# A helical minibinder against peptide-methionine (R)-S-oxide reductase

This site on peptide-methionine (R)-S-oxide reductase, from Pseudomonadota, poses a problem of mixed chemistry. Across a surface made mostly of loops, aromatic rings lie close to charges of both signs, and a binder covering the rings also has to accommodate their polar neighbors. Here the binder is a helical protein of 93 residues. Every structure is a model, and computation alone decides whether a replacement strengthens, weakens or maintains binding.

Target sequence: MKIMRRTKRHVFGAMTGFFASGAARSAPALAYEIDHGAAGWRRRLSAEQFRVLRRGGTEAPFASPLLKERREGIYRCAGCALELFSSATKFDSGTGWPSFWKPLDGSVATHADAAGHMRNEVHCRRCGGHLGHVFDDGPKPTGLRYCMNGAALDFRQEDA

Starting binder: EEELEELSPEEREKLLKSFKAMLEAIEKNPEKLTLNTYKEWFPFVEKIAEIKALRKVIKKFLPEVKKEMASKDAKKMRKLLLKILKAIIKALE

Predicted complex (target, then binder):
Amino acid sequence: MKIMRRTKRHVFGAMTGFFASGAARSAPALAYEIDHGAAGWRRRLSAEQFRVLRRGGTEAPFASPLLKERREGIYRCAGCALELFSSATKFDSGTGWPSFWKPLDGSVATHADAAGHMRNEVHCRRCGGHLGHVFDDGPKPTGLRYCMNGAALDFRQEDA
Amino acid sequence: EEELEELSPEEREKLLKSFKAMLEAIEKNPEKLTLNTYKEWFPFVEKIAEIKALRKVIKKFLPEVKKEMASKDAKKMRKLLLKILKAIIKALE
């Protein structure tokens, strides 16, 4: 995945919704591989996970126990269990949210916020769950900081 | 969800701890905080105006928040955040 030198056009609402309302659409298309609908997601997710993954909410800074997580392992999407980040790319940004300098290949997608906040939203490629934002003030080798809500992640320790 | 959020006592305590941690980060290690850090924190602060207990406190800062989000001056953003955080902490304690 190349960083943002080449912009891909973003379709309003199509990336986050599988149901399109509008005169121009003749057939529904699934936006993401996994979609349980609102009721299904509410049954599967805690209230905080739902607020973040499905409603685009932001966890309070310094609230996540993952800030103190130091073990080797994989951070998965809390909604669909897709592997998103390796602990090897995790670092302490000082911002109050879990931070990574690189995702696993093909795990996330980004979109520029339409409201002009100059932030790039990051979401799970499989279920579309909101994860956080990516910035260009991160460490080498990528220079990127994926600033993730801990409530959107599920840590699985790897066998050492 | 269109309604203002109400806080449980547990949620109130968690938010208070978060805001105190943000205040500490600014006061003790400001060199770790960048313009991008404040760009992350300001949207969070704006969203908590949806919380019923904090709406009045935050609403009076919103014009300044909008002005400083357009500014690229990290010192001014930090000064505003300190004011807001202290007001929020006072309202929650």

Initially, binder helix 1 lies against the target's P61 and F62. Helix 2 crosses target T95, W97 and F135, reaching D137 and R145 on one side and T58 and A60 on the other. Each variant is built on, and compared with, the best design so far.

## The aromatic center and its borders

The variant A21G, L33G, F44L underperforms the starting design in silico by a wide margin. In the parent, A21 touches target F62, L33 grazes target G94, and F44 covers target T58, A60 and P61. The variant cannot be placed reliably on the target. Smaller side chains and added flexibility could both contribute, but the replacements cannot be separated.

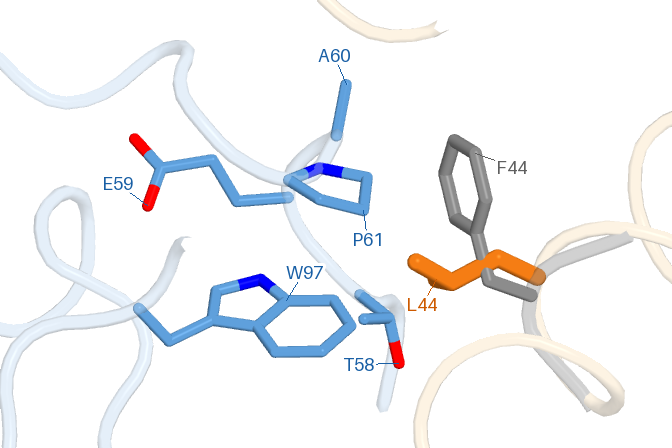
F44L near target T58, A60 and P61, with the variant overlaid on the earlier pose; the old side chain is gray, the new one orange and target residues blue. In every panel, a dashed line is a polar contact in that particular model; a bond that most other predictions lack is treated as absent in the text.

E40Q, on its own, underperforms in silico. The helix 2 glutamate rests against target W97 and F135 and forms a salt bridge with target R145. Glutamine keeps both ring contacts but offers the arginine only a hydrogen bond, and the pose shifts. Since the side chains are similar in shape, the lost charge is the likely cause.

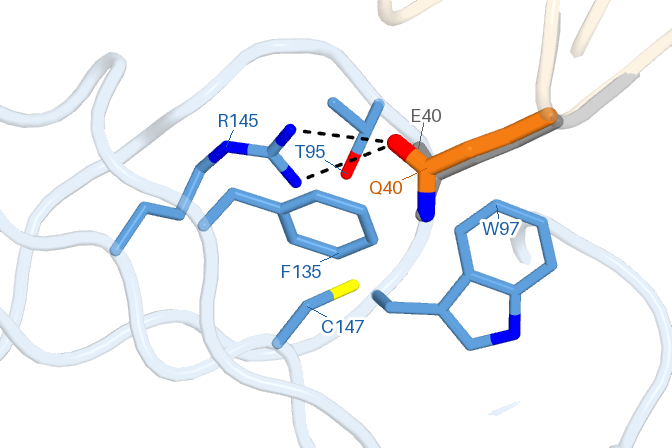
E40Q beside target W97, F135 and R145, with the old binder overlaid on the new pose.

Combining A21G, W41F and K47L gives a variant that underperforms heavily in silico. W41 contacts target F62, T95 and W97 and hydrogen-bonds to the T95 backbone. Phenylalanine, smaller and without the indole NH, loses that bond and F62, which G21 also scarcely reaches. Position 47 makes no lasting contact either way. The binder moves and its T34 gains a hydrogen bond to target D137, apparently too little compensation.

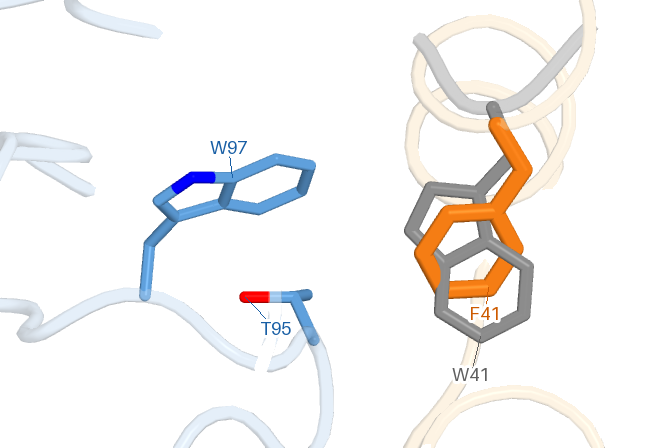
W41F against target T95 and W97, with the old binder overlaid on the new pose.

## The polar rim and the outer helix

With S18F, N36H and K39Y, the binder roughly matches the starting design in silico, so the start is retained. F18 trades a hydrogen bond to the target P61 backbone for nonpolar contact. H36 still touches target D137, adds F135 and moves its hydrogen bond to D136, while position 39 brushes target H117 instead of R119. In the shifted pose, binder K32 and T34 gain contacts and M22 loses target P61. Gains and losses may simply cancel.

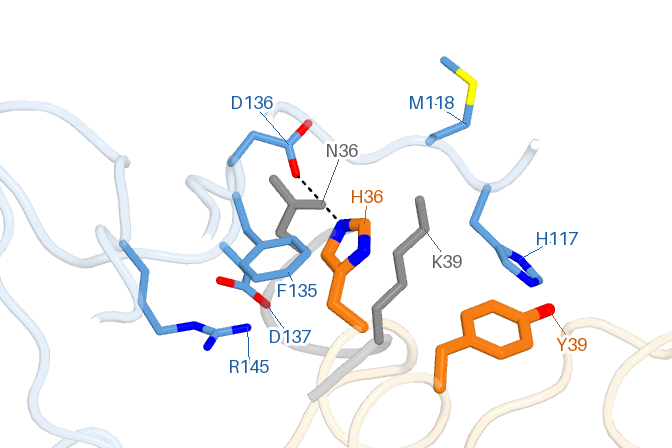
N36H and K39Y near target H117, F135, D136 and D137.

A70K makes no appreciable difference in silico and is set aside. Neither residue at this helix 3 position holds a contact with the target. A hydrogen bond appears between binder E46 and target H117, without evident benefit.

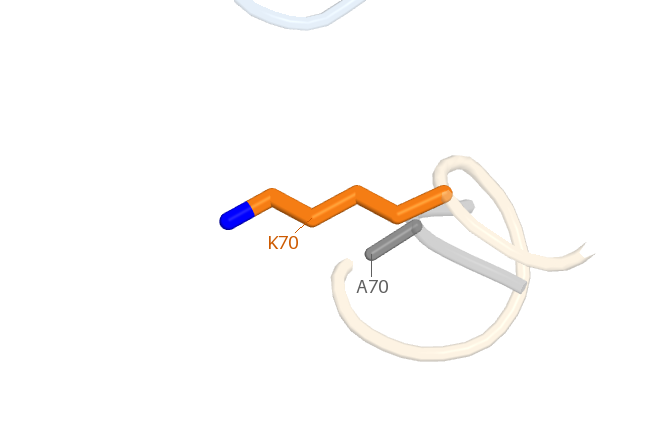
A70K, with no target residue near enough to be drawn.

## The P61–F62 patch and the flanking loops

The single replacement M22K underperforms severely in silico. Methionine on helix 1 lies against target P61 and F62, whereas the lysine variant has no dependable pose. Both side chains are long and flexible, so the trouble is probably a charge that must shed water beside nonpolar rings.

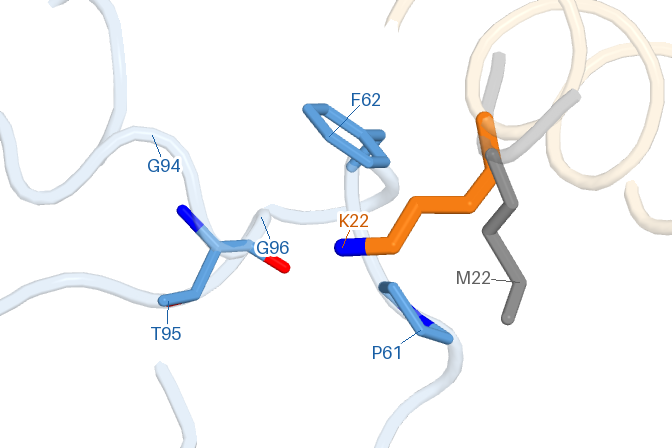
M22K near target P61 and F62, with the variant overlaid on the earlier pose.

K39R performs on a par with the starting design in silico and is not adopted. The lysine only skims target R119; the arginine, in a shifted pose, has no persistent partner. Little seems to depend on this side chain here.

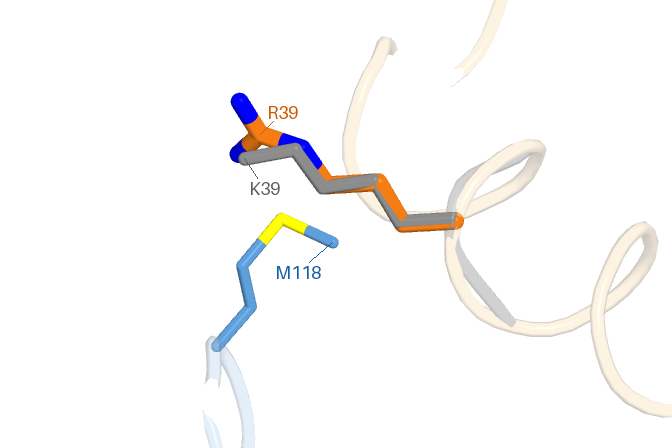
K39R near target M118, with the old binder overlaid on the new pose.

Together, A25M, K32R and K39R outperform the start in silico, and this variant becomes the best design so far. The pose adjusts, and M25 reaches target F62 and G94, where alanine hardly met F62. In the binder's loop, R32 turns a glancing contact into a salt bridge and a backbone hydrogen bond with target D92. R39 remains marginal beside target R119. Because K39R alone was neutral, positions 25 and 32 are the likelier contributors, though neither is isolated.

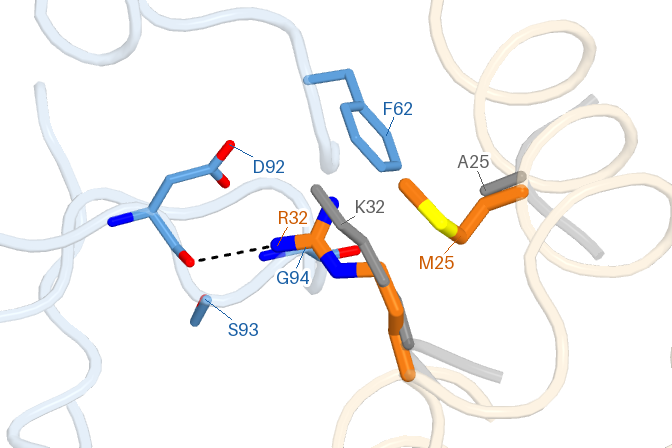
K32R and A25M beside target F62, D92, S93 and G94.

## Helix 2, from H117 to the T58 loop

Adding P43D yields a variant that outperforms its parent in silico and is carried forward. Proline leaned on target R119; aspartate forms a salt bridge with it and hydrogen-bonds to target H117. Binder T34, R39 and K47 also gain contacts with target D137, H117 and T58, respectively. The benefit may come from engaging this edge more fully, or from relieving helix 2 of a proline, which cannot donate a backbone hydrogen bond.

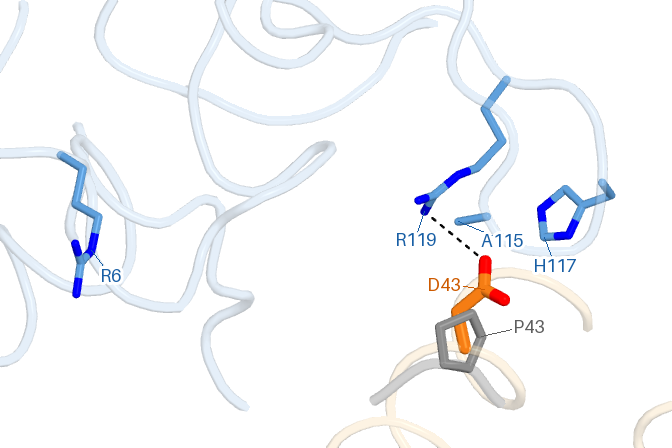
P43D next to target H117 and R119.

S18N, E40V and D43N together underperform the best design so far in silico, and by a long way. Valine keeps only target W97, losing F135, C147 and the R145 salt bridge. N43 holds neither H117 nor R119, and N18 exchanges the P61 backbone bond for contact with target A60 and A63. As the binder moves, its R39 leaves target H117 and its F44 leaves target T58. The damage at position 40 fits the E40Q result, but need not explain everything.

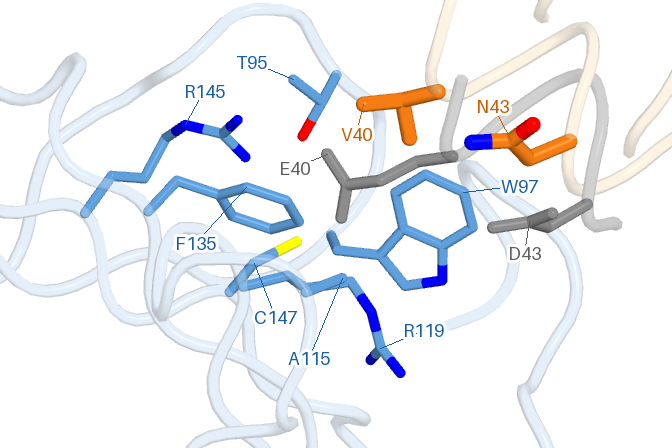
E40V and D43N among target W97, R119, F135 and R145.

The variant A21L, F44G, K47Y also underperforms drastically in silico. No credible pose emerges, so the new contacts are unknown. Glycine removes the ring covering target T58, A60 and P61, tyrosine displaces a lysine bonded to T58, and leucine might crowd target F62. Any of these could contribute.

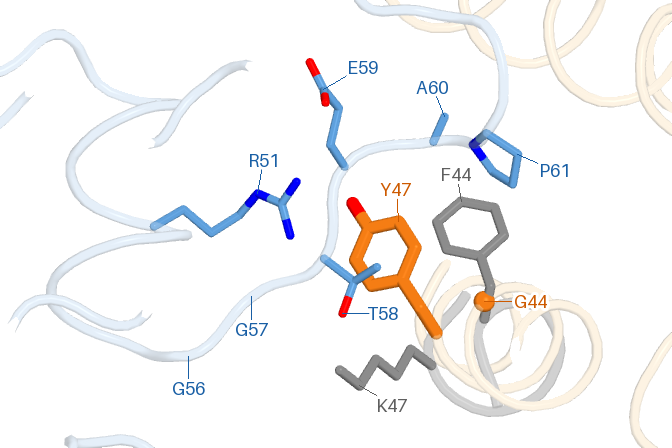
K47Y and F44G near target T58, A60 and P61, with the variant overlaid on the earlier pose.

For K14L, A21P and E40L, the result is plain underperformance in silico. Leucine 40 retains target W97 and F135 but loses C147 and the R145 salt bridge, although binder T37 now hydrogen-bonds to that arginine. P21 still touches target F62 but may distort helix 1, and position 14 stays out of contact. The pose shifts, separating binder M25 from F62, and binder F44 and K47 from T58.

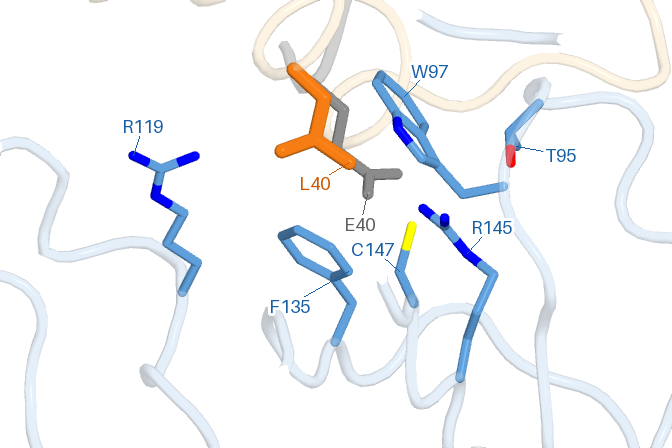
E40L beside target W97, F135 and R145.

F44M alone underperforms sharply in silico. Phenylalanine spans target T58, A60 and P61, while methionine reaches only P61. Hydrophobicity by itself appears insufficient: this stretch of loop seems to need a broad, rigid ring, consistent with the earlier variants carrying leucine or glycine here.

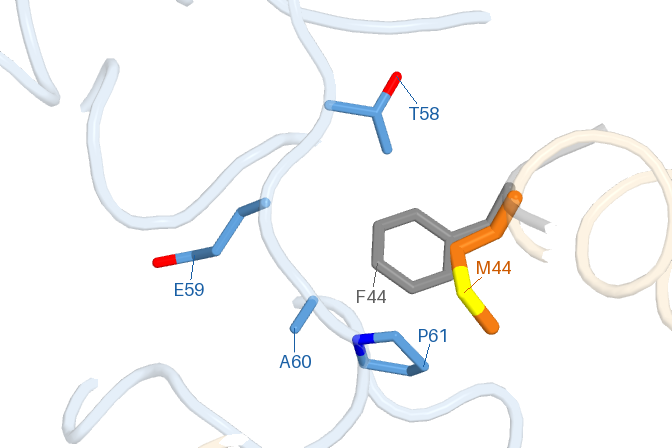
F44M against target T58, A60 and P61.

## The exposed edges

D43L holds level in silico, and the aspartate stays. Leucine replaces the polar bonds to target H117 and R119 with nonpolar contact to both, and binder K47 no longer sits near the like-charged R119. The salt bridge therefore looks dispensable. What aspartate and leucine share is that both engage these two target residues and neither is proline.

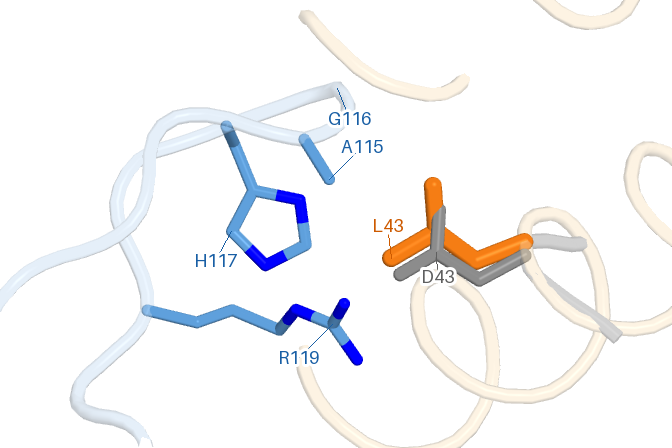
D43L beside target H117 and R119.

K14M likewise leaves performance in silico essentially unchanged and is not kept. Methionine reaches target A60 and A63, where lysine had no stable contact, but the pose shifts and binder R39 loses target H117. An added peripheral contact does not necessarily bring a net gain.

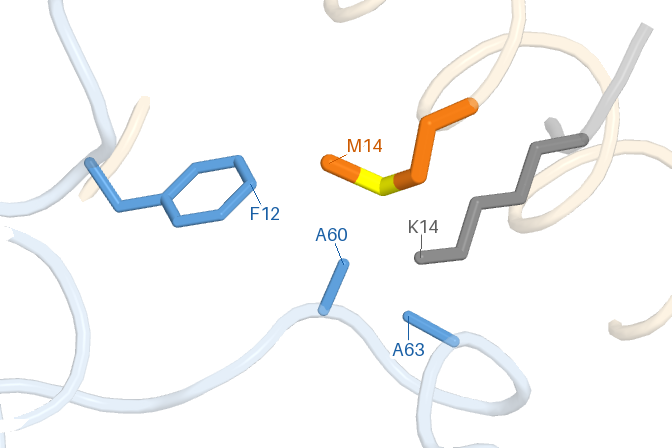
K14M near target A60 and A63.

## What the site asks of a binder

The best design overall carries A25M, K32R, K39R and P43D. It far outperforms the start in silico, and its interface is predicted with confidence.

Final binder: EEELEELSPEEREKLLKSFKAMLEMIEKNPERLTLNTYREWFDFVEKIAEIKALRKVIKKFLPEVKKEMASKDAKKMRKLLLKILKAIIKALE

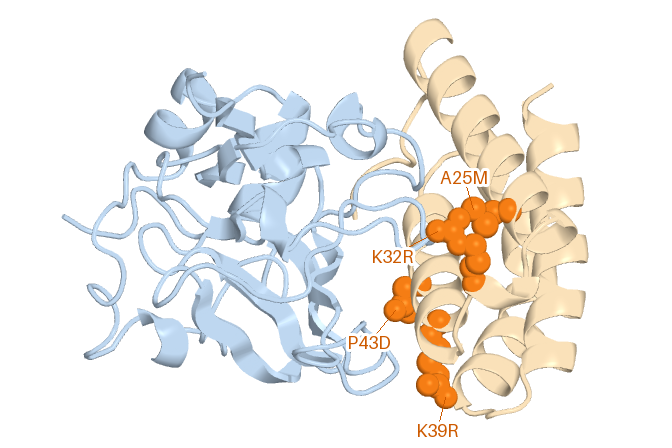
The final complex, with the target pale blue, the binder pale orange and side chains that differ from the start as orange spheres.

The predictions favor a nonpolar center, with binder M22 against target P61 and F62 and an aromatic F44 across target T58, A60 and P61. Beside it, they favor a carboxylate at binder position 40, paired with target R145. Single replacements support each of these. Binder W41, bonded to the target T95 backbone, and the small A21 also look worth keeping, though both were changed only in combination.

Around the rim, the models favor binder M25 reaching target F62 and G94 together with R32 pairing with target D92. Position 43 suits either aspartate or leucine against target H117 and R119, while binder positions 14, 39 and 70 tolerate the changes tried. The choices predicted to weaken binding, and best avoided, are lysine at 22, an uncharged residue at 40 and loss of the ring at 44.